# A minibinder interface on sulfopyruvate decarboxylase

A single phenylalanine, borne on a strand, supplied the only aromatic ring in a site on sulfopyruvate decarboxylase otherwise built from helices and loops. The design facing it was a helical minibinder of 94 residues. However plausible they seem, the structures and binding effects described here were computed, and none was measured.

Target sequence: MIRKEAVKIVAKSAGKNPIVSANGFMSRDLFEMNDKKSNFYMIGSMGLASSIGLGIALKNPKKQIFVFDGDGNILMNLGSLVTIGSLMPKNLVHVVFDNNSHESTGGQPTNSSKISLEKIANSVNYKIFVIKSKTRLISVLDQIKKQDGPIFLLIKISTSKERSKRVLWKPKTIRDRVVNSL

Starting binder: GSKAKEAFDKLFDLVLAGEASEEQKQALEALALAIVSLKAFKIWAKKMREFFKNASPEQKKQLRQQIENYRKNKKYFSKEQFKIIEELEKEFNQ

Backbone model:
């Protein structure tokens, strides 16, 4: 399953719920596939998606908040995993699109991708789902609608051949749209 | 809540309003970690050490930058938390 398709499936399941998306190709895929007012596209390379998502979840407990991260981005902000697990926001779904195990080794994780993100999430209070297929993804997305977070979705993806368009909205427009939708 | 939680909430509001400087955006990341108990902070430090040991050269560079951001935001961490940050900085720059 390619990232663009996984992003489309998760974003569609999220409906009108806010999605905070890490910068780069993930935000580009989300913008192209399912742009909506509640999408917070991170601009810049700060790796703040999970911190912003946590802040939104804490202030909006009646909404389900999705955070879209890459496996590289989340490894650079392990602190947010520990914070989310420790605070236990029931309304937070942390979605990690992981391509290292599929592309670099023909299915075997290498280097830091072998640091099991699911083991880190297990050491703090996440409910964890590892997803390797489209059918499993659809099933898990339906299942988690009935569950309290924090939920960690680790979605194994392959490299995209496609180049999604850049996010057209300026940073101010992104923020204003999200704030007005909350 | 704690002073760290109140500071997180204030900086979060500034970031959403588009009024936060780049330094304040980096401080929000540090504050997200500073909120946790010392026990949870030590779990984080252990995982950072494990990850750094196996990290690529580029990932190690990014981890050092993350630790430096926390060091620059000393005022948000307890004395105990900050001692651990200093230890990680020394270890990661060896």

Each candidate was made from the current lead, initially the starting binder, and compared with it. Target residues are labelled as such; all others belong to the binder.

## The nonpolar patches and their margins

Tryptophan in place of Gln66 was expected to hurt binding greatly. The glutamine, on the binder's fourth helix, had only grazed target Met76, Asn77, Leu78 and Gly79, whereas the indole lay against that whole stretch. Added contact thus brought no benefit, perhaps because a bulky ring suited the polar backbone there less well than a flexible amide.

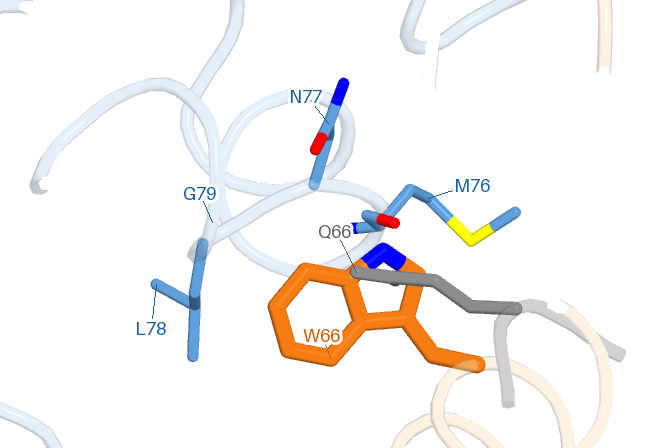
Tryptophan (orange) in place of Gln66 (gray), with target Met76, Asn77, Leu78 and Gly79 (blue). Here and below, any dashes link polar atoms that lie close in one sampled model; the text follows the consensus of the predictions, so the two can differ.

A candidate with proline in place of Leu33 and glutamate in place of Ile35 was expected to hurt. These second-helix residues had rested on target Gly79 and Leu87, respectively. The proline merely brushed target Thr83, the glutamate found no lasting partner, and the binder shifted. Helix distortion by proline and the loss of nonpolar contact were both possible causes.

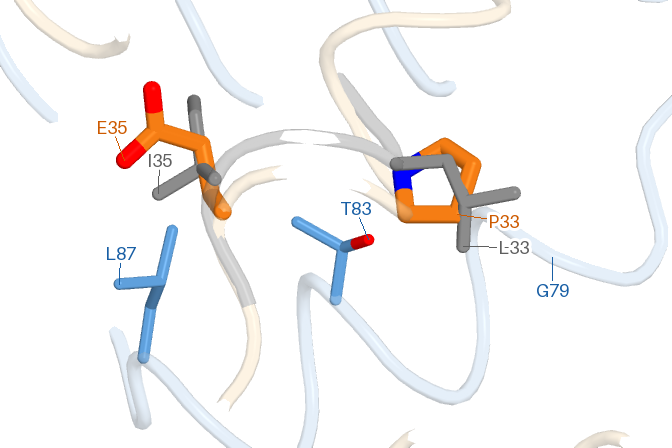
Proline in place of Leu33 and glutamate in place of Ile35, with target Gly79, Thr83 and Leu87.

Phenylalanine in place of Leu16, on the first helix, was expected to make little difference. The ring kept the leucine's contacts with target Phe40 and Val179 and also reached target Ile56, Val178 and Leu182. Elsewhere, Gln59 gained a hydrogen bond to target Asn111 while Met48 left target Leu78. The patch apparently accepted a larger hydrophobic group without rewarding it.

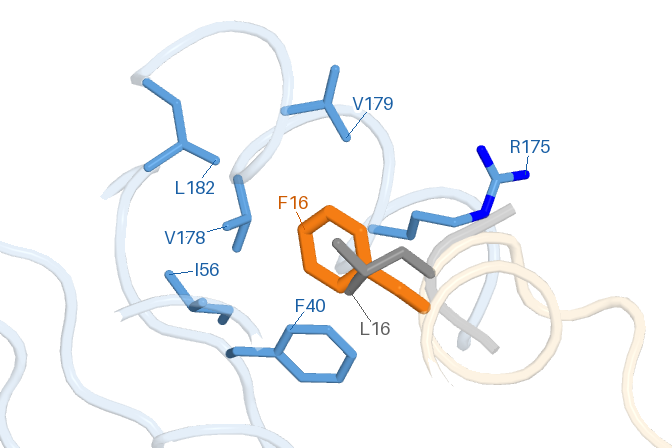
Phenylalanine in place of Leu16, among target Phe40, Ile56, Val178, Val179 and Leu182.

With leucine in place of Phe12 and asparagine in place of Phe51, predicted binding stayed about level. On the first helix, Leu12 retained target Ile52, Gly55 and Lys59 but lost target Ile56. On the third, Asn51 kept target Leu78, gave up target Ile115 and hydrogen-bonded to the backbone of target Leu75. That bond may have offset some lost packing.

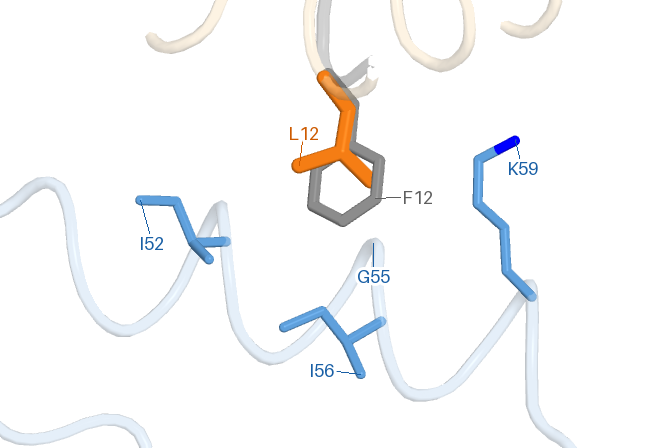
Leucine in place of Phe12, beside target Ile52, Gly55, Ile56 and Lys59.

Valine in place of Phe8, together with lysine in place of Leu16, was expected to hurt severely. Position 8 moved from target Gly55 to target Leu58. Lys16 abandoned target Phe40 and only skimmed target Arg175 and Val179, while the salt bridge to target Lys59 passed from Asp13 to Asp9. A positive charge on a greasy patch near an arginine was a likely liability, although neither edit was tested alone.

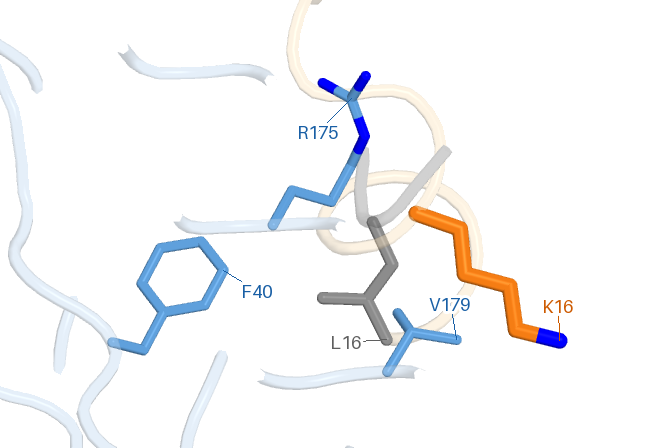
Lysine in place of Leu16, near target Phe40, Arg175 and Val179.

Alanine in place of Phe8 and leucine in place of Phe12 were jointly expected to hurt. Ala8 lost target Gly55 and made no stable contact, and Leu12 kept target Ile52 and Gly55 but not target Ile56 or Lys59. Since Leu12 had been tolerated in another pairing, the cost plausibly came from losing Phe8 or from shrinking both neighboring side chains at once.

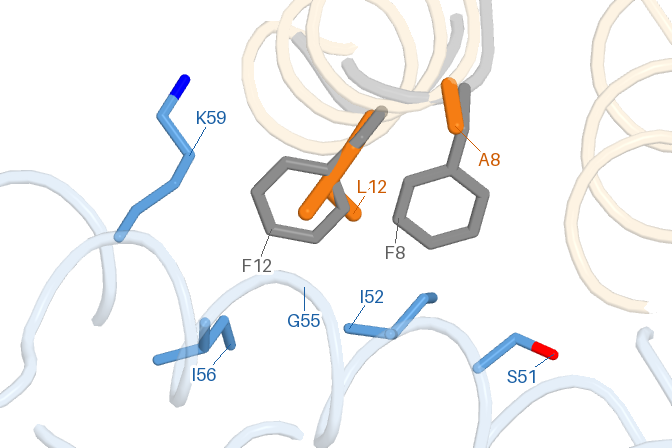
Alanine in place of Phe8 and leucine in place of Phe12, with target Ile52, Gly55, Ile56 and Lys59.

The next candidate carried valine in place of Leu33 and methionine in place of Gln59, a pair expected to hurt substantially. Position 33 traded target Gly79 for target Thr83. On the fourth helix, Met59 settled against target Leu78, whereas the glutamine had lightly touched target Leu75 and Ser112. Leu16 also lost target Val179 and Phe51 lost target Ile115, suggesting a poorer fit beyond the edited sites.

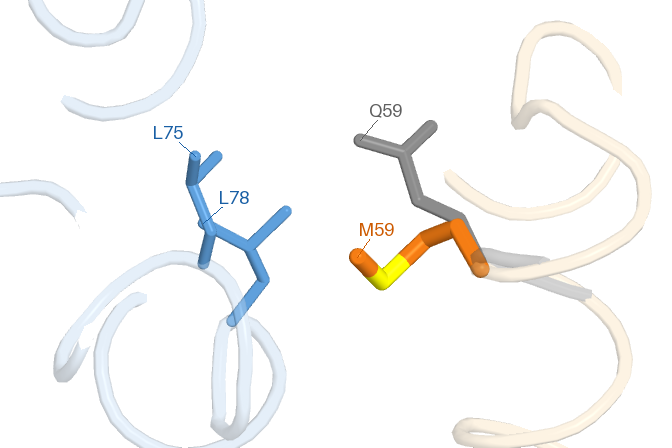
Methionine in place of Gln59, near target Leu75 and Leu78, with the old binder superposed on the new pose.

Leucine in place of Ala40, on the third helix, was expected to hurt markedly. The alanine had scarcely reached target Val82 and Ser86. The leucine pressed against that serine, and Val36 gained contact with both residues. These gains did not explain the result, though the position may have lacked room for a larger side chain.

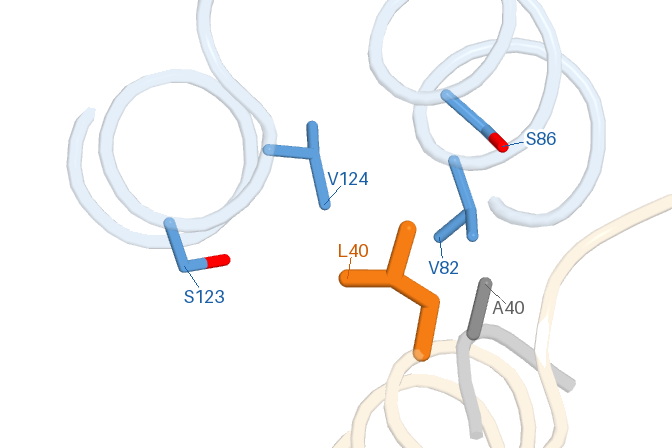
Leucine in place of Ala40, with target Val82, Ser86, Ser123 and Val124.

## The surroundings of target Leu48 and Asn77

Tyrosine in place of Glu29, combined with glutamate in place of Phe51, was expected to hurt. Glu29, on the second helix, had leaned on target Leu48; the tyrosine added target Gly47 and Asn77 and a hydrogen bond to the backbone of target Met46. Glu51 kept target Leu78 but exchanged target Ile115 for a hydrogen bond to target Ser116. Placing a carboxylate against nonpolar surface may have outweighed the new bonds.

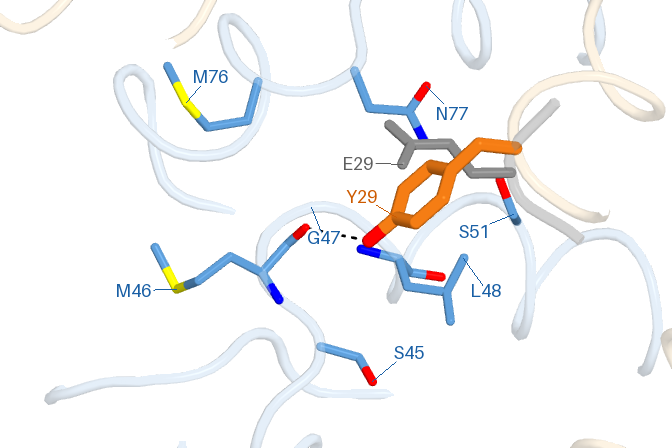
Tyrosine in place of Glu29, beside target Met46, Gly47, Leu48 and Asn77.

Glutamine in place of Glu29 was expected to help, and this candidate became the current lead. The side chain stayed on target Leu48, reached target Asn77 and hydrogen-bonded to the backbone of target Met46 and Gly47. Glu22 also gained a hydrogen bond to target Ser45. Unlike a carboxylate, an amide can donate hydrogen bonds and is fairly cheap to bury, which probably suited this loop.

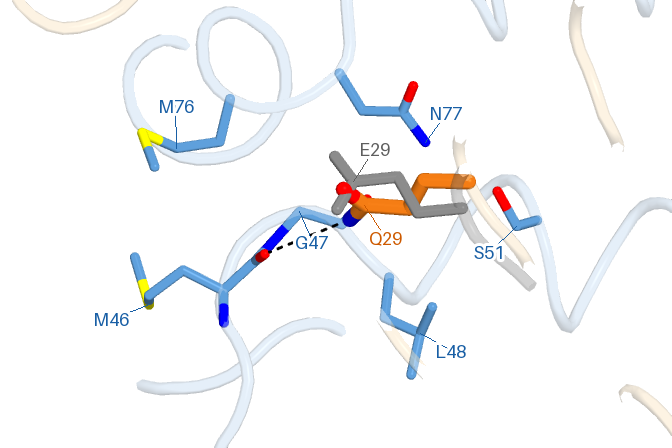
Glutamine in place of Glu29, with target Met46, Gly47, Leu48 and Asn77.

For threonine in place of Gln29 with phenylalanine in place of Leu33, the expected effect was negligible. The shorter Thr29 still touched target Leu48 and Asn77 but lost the backbone hydrogen bonds, while Phe33 kept target Gly79 and added target Val82. Loss and gain may have cancelled, and the current lead was retained.

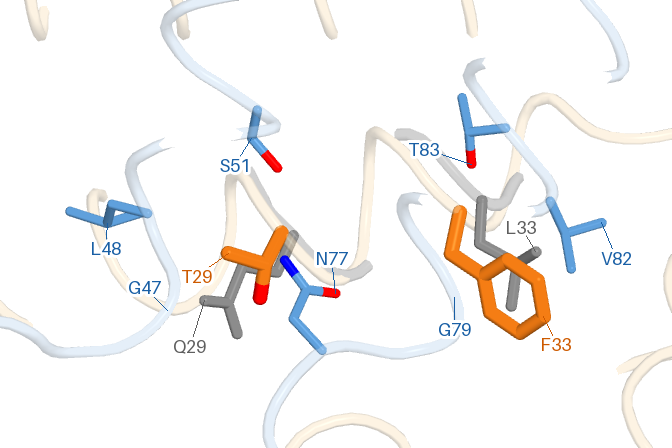
Threonine in place of Gln29 and phenylalanine in place of Leu33, with target Leu48, Asn77, Gly79 and Val82.

Asparagine in place of Gln66 was expected to hurt badly. In the current lead, Gln66 lay against target Met76 and hydrogen-bonded to the backbone of target Leu75 and Leu78. Asparagine offered the same amide on a chain one methylene shorter, and made only glancing contact with target Leu75, Met76 and Asn77. Taken with the earlier tryptophan, this suggested that both reach and polar chemistry mattered.

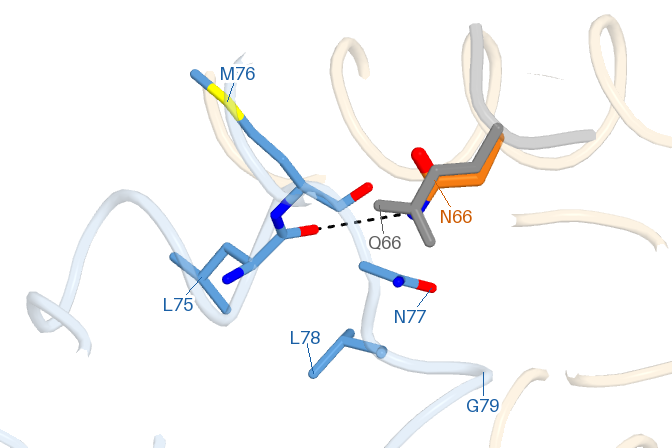
Asparagine in place of Gln66, alongside target Leu75 through Gly79.

## The serine-bearing helices and their flanks

Lysine in place of Ala32 and methionine in place of Glu50 were together expected to help, and both entered the current lead. Lys32 preserved the alanine's backbone hydrogen bond to target Thr83, laid its side chain along that residue and hydrogen-bonded to target Ser51 and Ser80. Gln29 also gained a bond to target Ser51. Position 50 had no persistent target contact before or after, so the contacts pointed to the lysine, but no candidate separated the two edits.

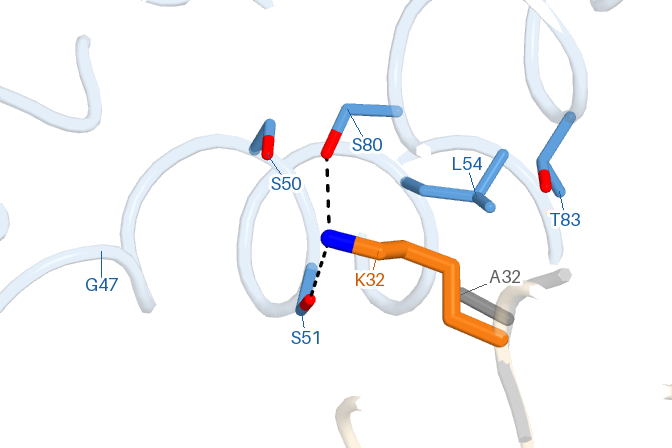
Lysine in place of Ala32, with target Ser51, Ser80 and Thr83.

Tryptophan in place of Phe12, paired with lysine in place of Glu22, was expected neither to help nor to hurt. The indole retained target Ile52, Gly55, Ile56 and Lys59 and added hydrogen bonding to the backbone of target Ser51 and Ile52. Lys22 lost the glutamate's by then faint contact with target Ser45. Position 12 seemed tolerant of different hydrophobic side chains, but neither edit was kept.

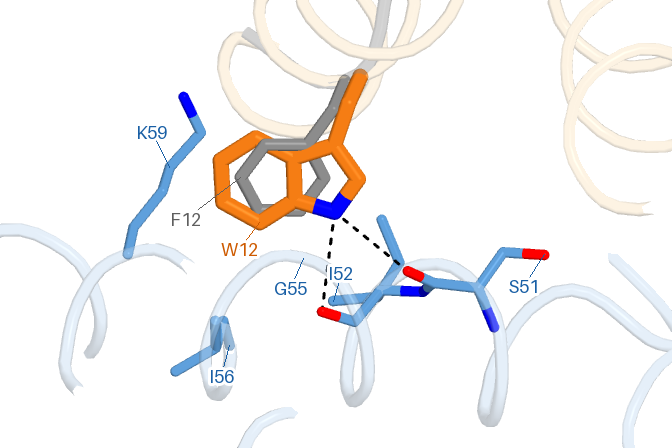
Tryptophan in place of Phe12, with target Ser51, Ile52, Gly55, Ile56 and Lys59.

On the fourth helix, phenylalanine in place of Leu63 was expected to hurt. Both side chains rested on target Met76, but Phe51 moved off that methionine and gained target Ile120. The contacts at position 63 itself offered no explanation; the ring may have crowded the other binder residues around the methionine.

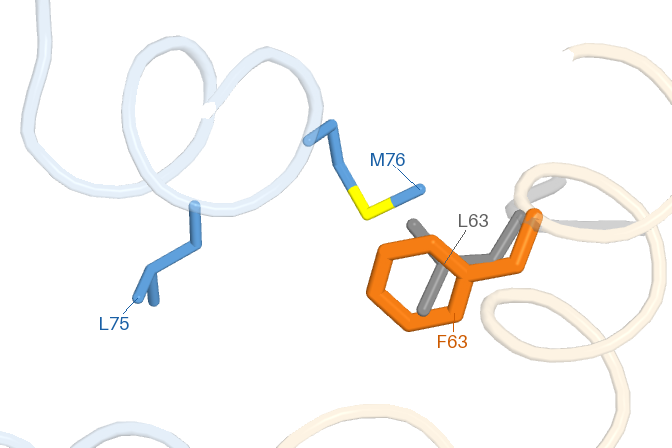
Phenylalanine in place of Leu63, next to target Leu75 and Met76.

Glutamate in place of Ser56 and asparagine in place of Gln62 were expected to hurt greatly. Ser56, in a binder loop, had brushed target Asn111, whereas the glutamate held no steady contact. Position 62 stayed on target Met76, but Leu63 lost it, and the backbone of Asn54 lost its hydrogen bond to target Asn111. These modest changes only partly accounted for so large a penalty.

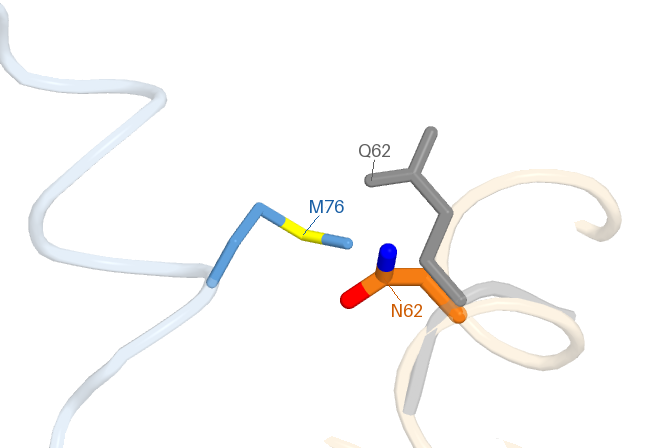
Asparagine in place of Gln62, beside target Met76.

A candidate bearing tryptophan in place of Asp13 and isoleucine in place of Gln59 was expected to hurt severely. Trp13 covered target Phe40, Arg175 and Val179, giving up the aspartate's salt bridge to target Lys59, which Asp9 took over. Ile59 touched target Leu78 instead of target Met76 and lost the hydrogen bond to target Asn111. The binder shifted, and Gln29 lost its bond to target Gly47, so new nonpolar contacts apparently came at the expense of established polar ones.

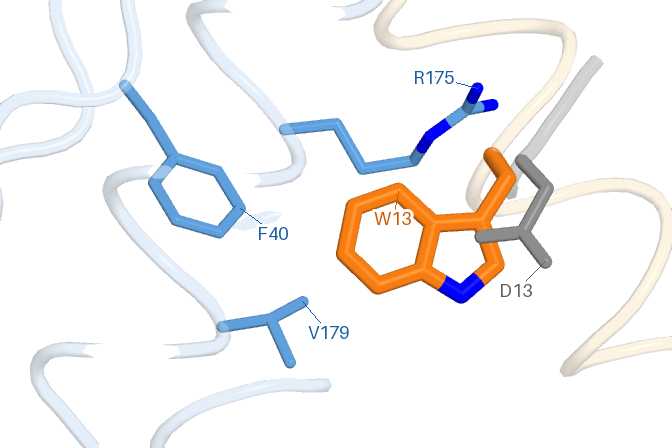
Tryptophan in place of Asp13, near target Phe40, Arg175 and Val179, with the old binder superposed on the new pose.

Phenylalanine in place of Leu28, with isoleucine in place of Val36, was expected to help, and both edits were kept. Leu28, on the second helix, had hardly touched target Leu48 and Ser51, whereas the ring sat against that serine. In the following loop, Ile36 retained the valine's contacts with target Thr83 and Ser86. The backbone of Ala17 gained a hydrogen bond to target Arg175, and that of Asn54 lost one to target Asn111. Either larger side chain may have filled spare space.

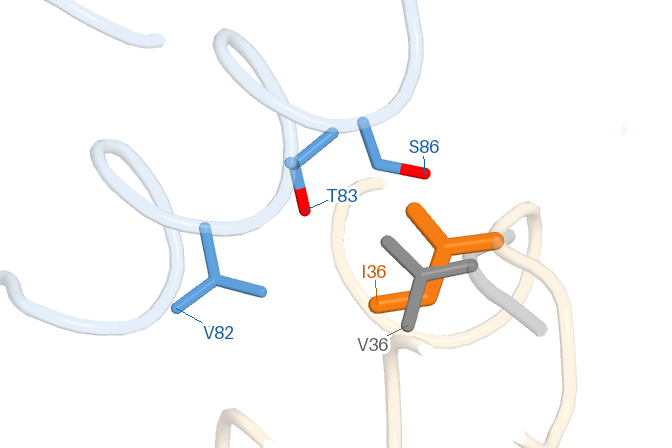
Isoleucine in place of Val36, with target Val82, Thr83 and Ser86.

## The interface as a whole

That last candidate was the best overall, differing from the start by Phe28, Gln29, Lys32, Ile36 and Met50. Its interface was modelled with confidence, and the accumulated edits were expected to help binding greatly.

Final binder: GSKAKEAFDKLFDLVLAGEASEEQKQAFQALKLAIISLKAFKIWAKKMRMFFKNASPEQKKQLRQQIENYRKNKKYFSKEQFKIIEELEKEFNQ

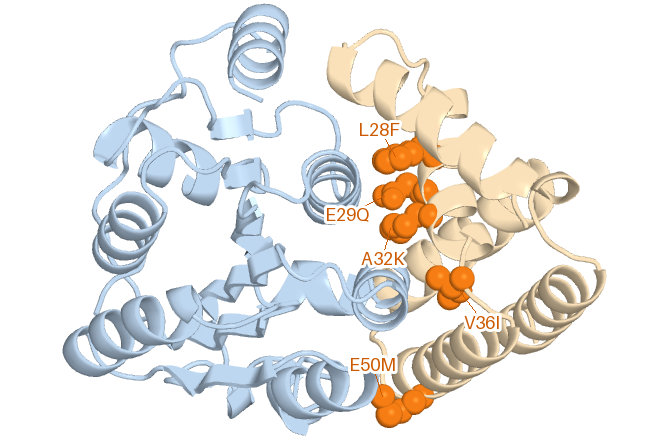
The final complex, with the target in pale blue, the binder in pale orange and side chains differing from the start as orange spheres.

The predictions favored polar side chains long enough to reach the target's backbone and hydroxyl groups. Single edits supported glutamine at position 29, facing the loop around target Gly47, and at position 66, facing the backbone around target Met76. Paired edits supported lysine at 32, between target Ser51 and Ser80, flanked by phenylalanine at 28 and isoleucine at 36.

Around these, the favored designs kept hydrophobic residues at 12, against target Ile52 and Gly55, and at 16, against target Phe40 and Val179. They also retained Phe8, the salt bridge from Asp13 to target Lys59, and Phe51, Gln59, Gln62 and Leu63 around target Met76.

The predictions disfavored leucine at 40, phenylalanine at 63, and either tryptophan or asparagine at 66. Less certainly, because the edits came in pairs, they disfavored proline at 33, charges at 16, 35 or 51, and nonpolar replacements for Gln59. Overall, they preferred matched length and hydrogen-bonding chemistry to added contact alone.